Scientist: The target is PTS lactose/cellobiose transporter subunit IIA from Metabacillus: MVQEKRRIKIVQDLELIPFQIISEVGAARSSFMEALMHGRKGEYAEAKEKVLEAQAYLSAGHKVHAGLVQKEAAGEEVKVTLLMVHAEDLMITTETMGEMVKEMIHMYKEFRRS

Our starting design is a 64-residue minibinder: MSPERAFRLRFLRFIMKKFGLNGNEERARAAARTGLESLGLRSDEDEEEFERDVARVMRELEAE

A model of the two together, with the target as the first chain:
Amino acid sequence: MVQEKRRIKIVQDLELIPFQIISEVGAARSSFMEALMHGRKGEYAEAKEKVLEAQAYLSAGHKVHAGLVQKEAAGEEVKVTLLMVHAEDLMITTETMGEMVKEMIHMYKEFRRS
Amino acid sequence: MSPERAFRLRFLRFIMKKFGLNGNEERARAAARTGLESLGLRSDEDEEEFERDVARVMRELEAE
Repeated sequence: MVQEKRRIKIVQDLELIPFQIISEVGAARSSFMEALMHGRKGEYAEAKEKVLEAQAYLSAGHKVHAGLVQKEAAGEEVKVTLLMVHAEDLMITTETMGEMVKEMIHMYKEFRRS
Repeated sequence: MSPERAFRLRFLRFIMKKFGLNGNEERARAAARTGLESLGLRSDEDEEEFERDVARVMRELEAE
């Protein structure tokens, strides 16, 4: 009974936790691309709204990751899979993507004033 | 069913349950496209298959 429940939880954590992060980060990336589309059209208020939306999705992904770090710090075993590594890589690269998106929107504004 | 498609369907089910059942189906689709693409499990050439998989997943979730 205890062994079977532990095995079921491990299988769920191997997919569900990474899925949670990837889904939040995926939503963030989609919102960043929408922000770029708005910026290209000169729709800067809408672009800013999409950047804020994307940042909220990233924050949600970070909360999931922070929960794992807290469990590990409390002495719980946390298994790292390639899927989990991918989830973390996607999260970190999307932070960089967001900084580039904001800079690209500023460039659109500068080019229009030129 | 191929193991790759089985994995795609598990991921789609997770996303549609997380976002789609709360009236955010468009957001769920966007997150799913981006997430699957990041995993190398979707491209624009597969859009018809993606929509068939989404429809299947939504049908199954609504029947639960």

How does it sit?

Colleague: Its first helix lies against target Phe19, Ile22 and Ser23, and its second runs past target Tyr57, Ala27, Gly26 and His86. All structures and outcomes here are computed, not measured.

Scientist: The first trial swaps R27K. Binder Arg27 packs and hydrogen-bonds with target Tyr57. Is binding better, worse or the same?

Colleague: Predicted to be far better, making this the incumbent. Lys27 touches target Ala27 and Tyr57, hydrogen-bonds to Ser30 and Ser31, and forms salt bridges with Glu34 and Glu53. Its compact charged tip probably fits this polar, acidic site better than arginine's broad one.

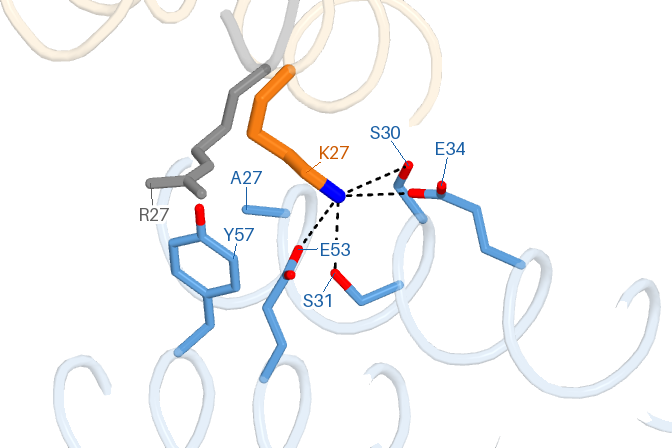
R27K near target Ser30, Ser31, Glu34 and Glu53, with the old side chain gray, the new orange and the target blue. These views use one predicted model apiece and draw its polar contacts as dashes; some don't hold up in repeat predictions, and the text doesn't count them.

Scientist: Binder Phe7 rests on target Glu15, Phe19 and Leu83. Briefly, F7Y and binding?

Colleague: It greatly impairs predicted binding. Tyr7 keeps the same neighbors, so contacts don't explain it. Its hydroxyl may be costly to bury.

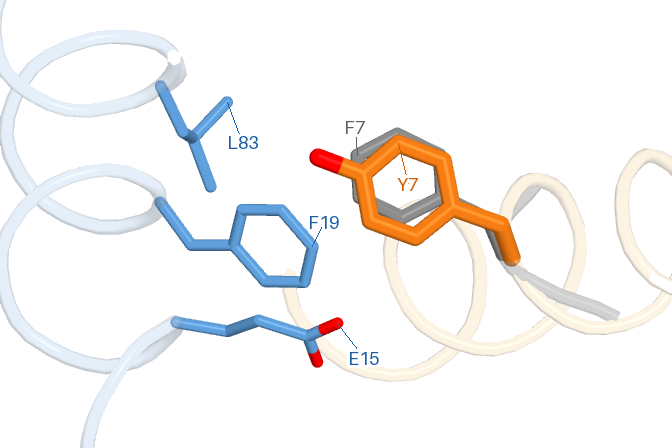
F7Y beside target Glu15, Phe19 and Leu83.

Scientist: Binder Arg10 forms a salt bridge with target Glu15, and binder Ala31 touches target Ala27. Should R10Y with A31V bind worse than the incumbent?

Colleague: Yes, far worse in the prediction, with no reliable placement on the target. Losing the charge pair or crowding position 31 could be responsible.

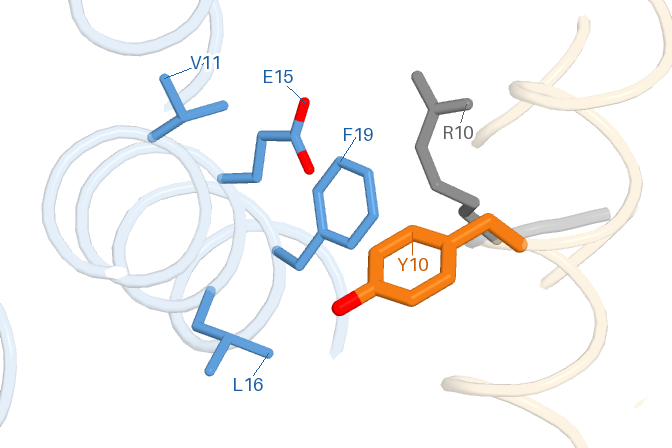
R10Y near target Glu15 and Phe19.

Scientist: Next come F14Y, K18T, F19M and T34N. Binder Phe14 touches target Phe19, Gln20 and Ser23, while binder Lys18 touches Ser23 and pairs with Glu24. The binder's own Phe19 meets target Ser23, Ala27 and Tyr57, and its Thr34 meets Gly26 and Arg29. Which way does binding move?

Colleague: Upward, as modelled, and all four carry forward. Tyr14 lies on target Leu16, Phe19 and Gln20, Thr18 has no lasting contact, and Met19 touches target Ala27. Asn34 hydrogen-bonds to the backbone of target Gly26, which glycine leaves accessible. That bond may help, but no swap is isolated.

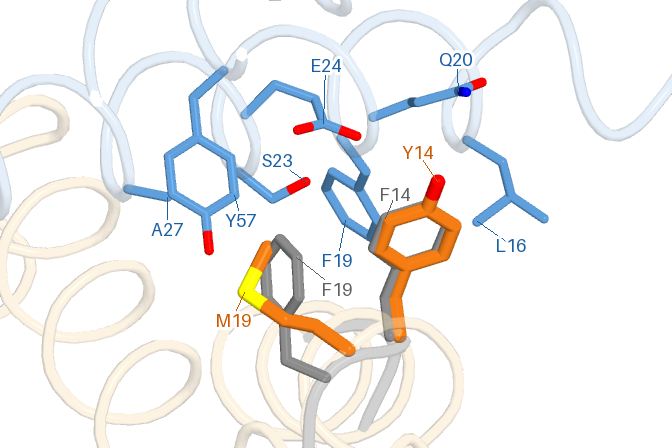
F14Y and F19M near target Leu16, Phe19, Gln20 and Ala27.

Scientist: Binder Tyr14 has those contacts, and binder Asn24 hydrogen-bonds to target Tyr57. Y14F with N24H: gain, loss or wash?

Colleague: A predicted wash, so the incumbent stays. Phe14 keeps the neighbors and adds target Val11, His24 makes no stable contact, and binder Arg10 trades its salt bridge for contact with target Phe19. Either ring seems acceptable at 14, though effects could cancel.

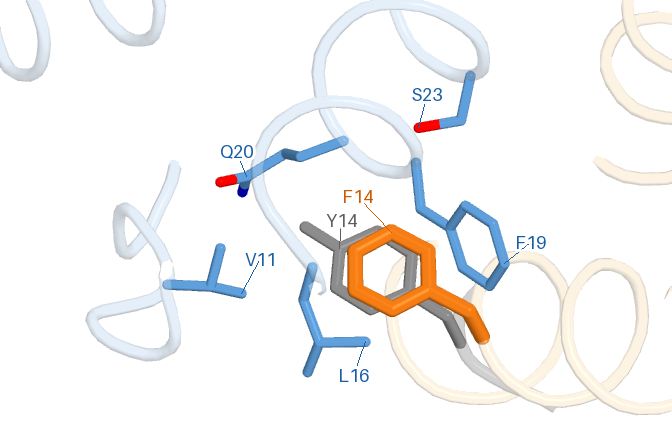
Y14F beside target Val11, Leu16, Phe19 and Gln20.

Scientist: Binder Ile15 touches target Ser23, while binder Arg42, in a loop, has no regular partner. Does binding survive I15V with R42F intact?

Colleague: Yes, it is predicted to improve, and both are kept. Val15 still meets target Ser23, binder Phe11 now does too, and Phe42 remains unengaged. The smaller valine may let the helix settle closer, though either swap could matter.

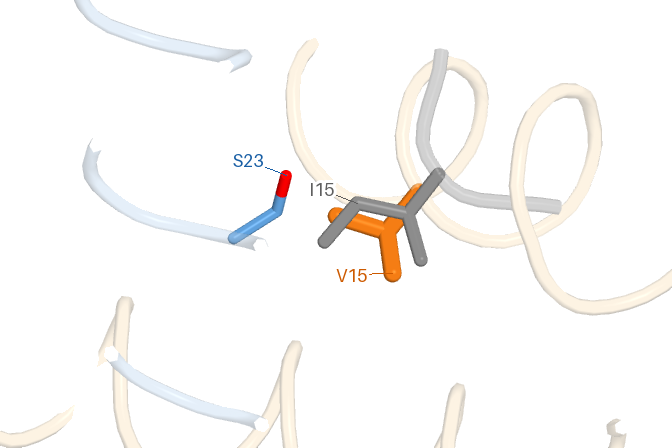
I15V beside target Ser23.

Scientist: Binder Gly35 grazes target Ile22, and binder Leu39 sits against target Leu83 and His86. Is G35I with L39D better, worse or the same?

Colleague: Far worse by prediction, with no dependable docking. Isoleucine may crowd a close approach, or aspartate may put charge where a greasy side chain suits.

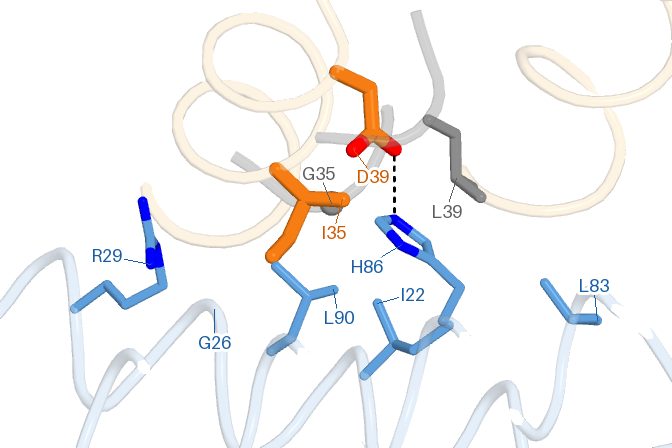
G35I and L39D near target Ile22, Leu83 and His86.

Scientist: Binder Phe11 covers target Phe19, Ile22 and Ser23, and Leu39 is as before. What do F11K and L39H do together?

Colleague: They severely impair computed binding, and the binder's position becomes uncertain. Both make hydrophobic contacts more polar, so either could be the cause.

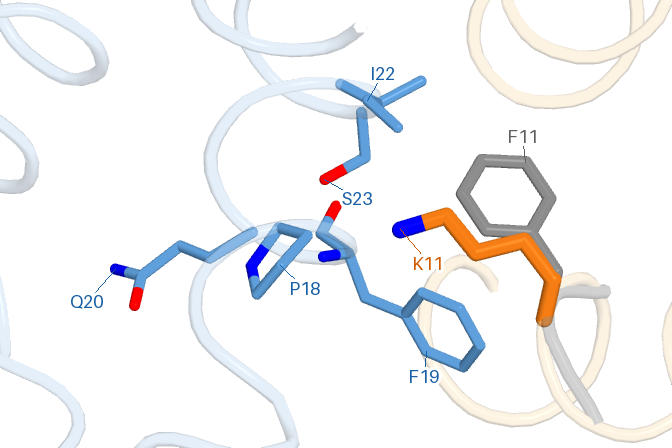
F11K, laid onto the earlier design's pose, near target Phe19, Ile22 and Ser23.

Scientist: Should we expect weaker binding from A31L with L39A? Binder Ala31 touches target Ala27, and binder Leu39 still touches target Leu83 and His86.

Colleague: Yes, much weaker is the prediction, with no convincing arrangement. Leucine may overfill one spot while alanine underfills the other.

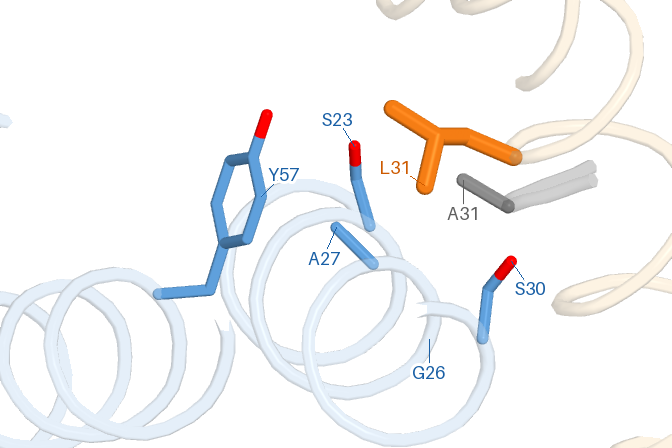
A31L near target Ser23, Gly26 and Ala27.

Scientist: Neither binder Arg8 nor Glu48, in the third helix, consistently touches the target. Where does binding go with R8Y and E48P?

Colleague: Up, in the prediction, so this becomes the incumbent. Neither new residue engages the target, while binder Val15 loosens from target Ser23 and binder Leu39 loses target Leu83. The contacts don't explain the gain.

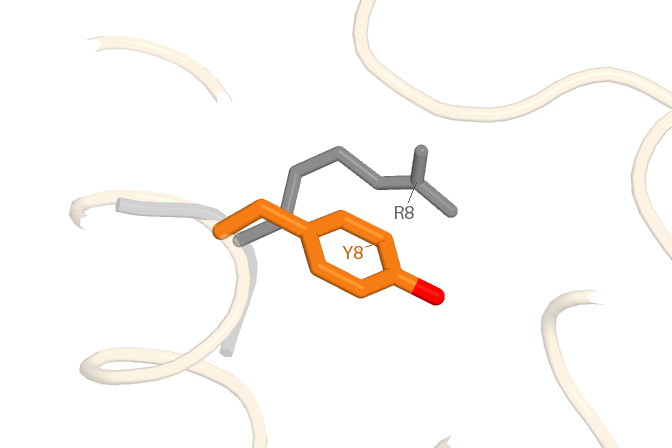
R8Y, with no target residue close enough to draw.

Scientist: Binder Val15 now only brushes target Ser23, and binder Lys27 holds its network, including target Glu34 and Glu53. A quick check on V15L with K27D: gain, loss or wash?

Colleague: A large predicted loss, with no trustworthy binding position. Aspartate facing two glutamates probably repels them, although leucine could contribute.

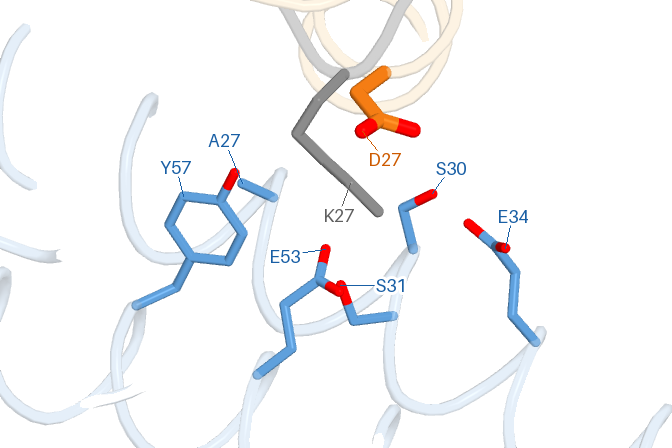
K27D near target Ser30, Ser31, Glu34 and Glu53.

Scientist: Now F7W, A30V, A31V and N34S. Binder Phe7 touches target Phe19 and Leu83, Ala30 skims target Gly26 and Ser30, Ala31 meets target Ala27, and Asn34 bonds to target Gly26. Does binding hold up?

Colleague: No, it is expected to weaken sharply. Trp7 keeps its partners, Val30 skims target Ser30, and Val31 adds target Ser23, but Ser34 loses the backbone bond. Binder Lys27 also loses its bond to target Ser30, and binder Phe11 and Met19 each shed a contact. Added bulk may pry the helices off the target.

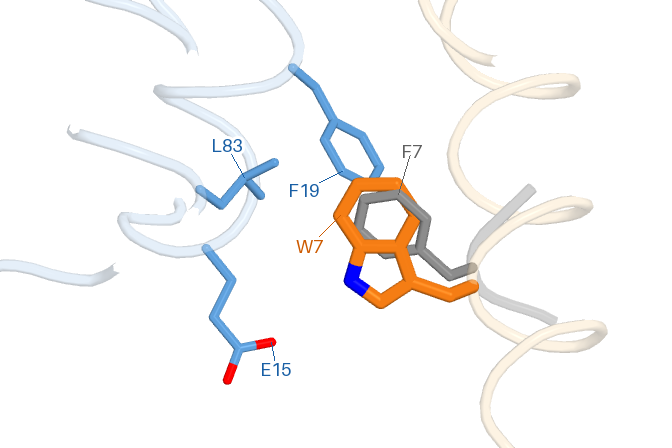
F7W beside target Glu15, Phe19 and Leu83.

Scientist: With binder Phe7 still on target Phe19 and Leu83, and binder Ala31 on target Ala27, how does F7R with A31Q compare?

Colleague: It is modelled as far worse and finds no clear seat. Charge on a hydrophobic patch and bulk at 31 are both plausible causes.

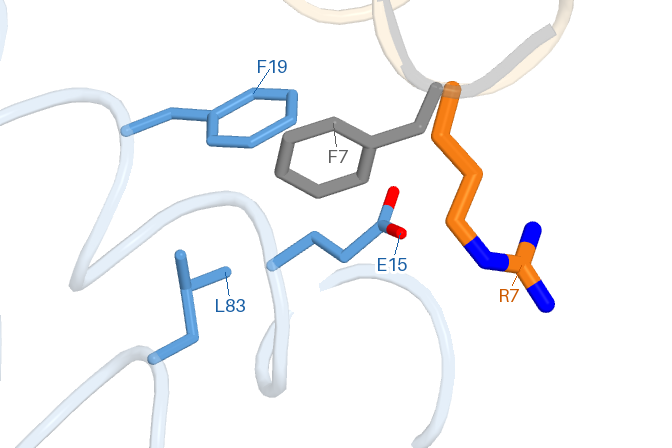
F7R, laid onto the earlier design's pose, near target Glu15, Phe19 and Leu83.

Scientist: Binder Phe11 lies across target Phe19, Ile22 and Ser23. In short, what does F11Q do?

Colleague: It badly impairs predicted binding, leaving no reliable pose. This lone swap suggests the patch needs a hydrophobic cover, which neither glutamine nor the earlier lysine supplies well.

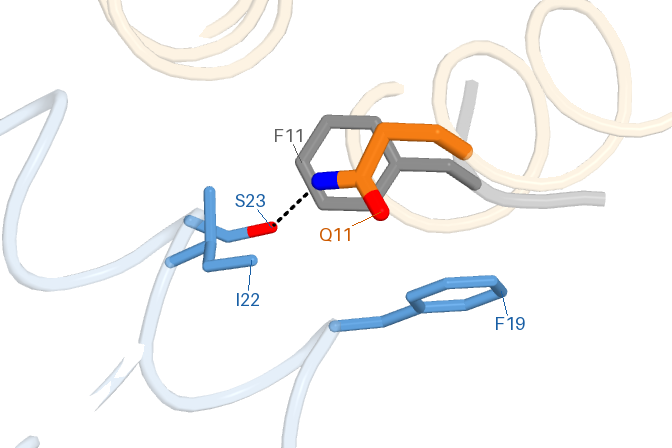
F11Q beside target Phe19, Ile22 and Ser23.

Scientist: Binder Arg10 pairs with target Glu15 and leans on target Phe19. Would R10W bind worse than the incumbent?

Colleague: Yes, the computed drop is large and the placement uncertain. Like tyrosine earlier, tryptophan cannot form the salt bridge. Since the Y14F variant loses that bridge without evident cost, ring bulk may matter too.

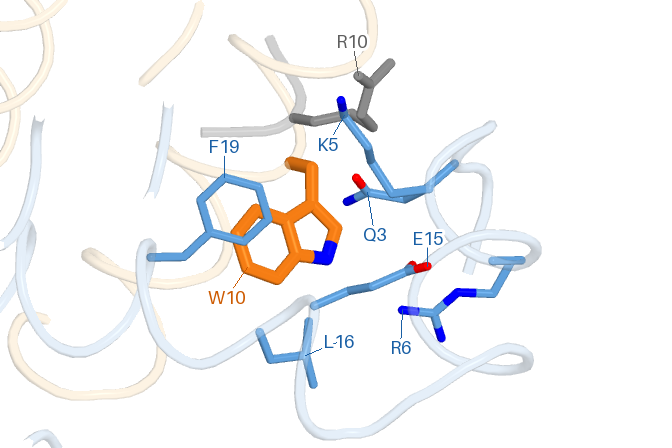
R10W near target Glu15, Leu16 and Phe19.

Scientist: Binder Ala31 contacts target Ala27, and binder Leu39 contacts target His86. Which direction for A31M with L39Y?

Colleague: Steeply downward in the prediction, without a credible docked arrangement. Both larger side chains may obstruct close packing, but their effects can't be separated.

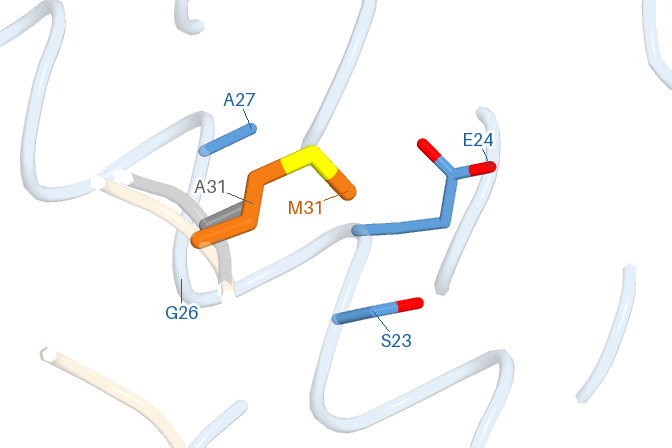
A31M near target Ser23, Gly26 and Ala27.

Scientist: Which design is best overall?

Colleague: The incumbent carrying R8Y, F14Y, I15V, K18T, F19M, R27K, T34N, R42F and E48P. It is predicted to bind far better than the start, with a confidently modelled interface.

Its sequence is: MSPERAFYLRFLRYVMKTMGLNGNEEKARAAARNGLESLGLFSDEDEPEFERDVARVMRELEAE

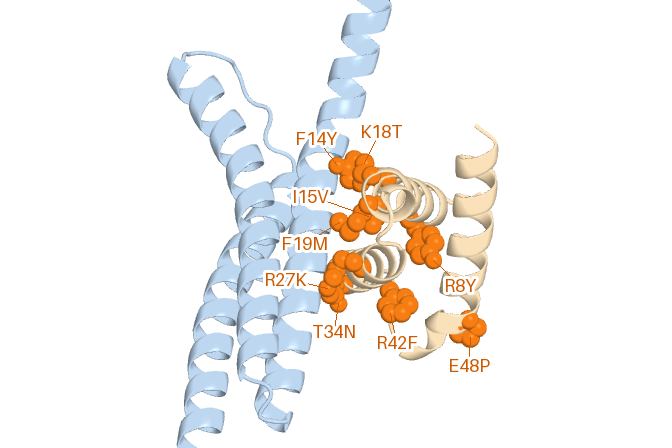
The final complex, target pale blue and binder pale orange, with side chains that differ from the start as orange spheres.

Scientist: So what does this target want from a binder?

Colleague: The predictions favor lysine at binder position 27, reaching target Glu34 and Glu53. Around target Phe19, they favor phenylalanine at binder 7 and 11, arginine at 10, and tyrosine or phenylalanine at 14. Lone swaps support the choices at 7, 10, 11 and 27.

More tentatively, they favor a small alanine at binder 31, asparagine at 34 for the target's Gly26 backbone, and leucine at 39 against target His86. Binder Met19 and Ser38 also contact the target, though their contributions aren't tested alone. The predictions argue against polar groups at 7 or 11 and large rings at 10, and, from combined swaps only, against negative charge at 27, bulk at 31 and replacing Leu39.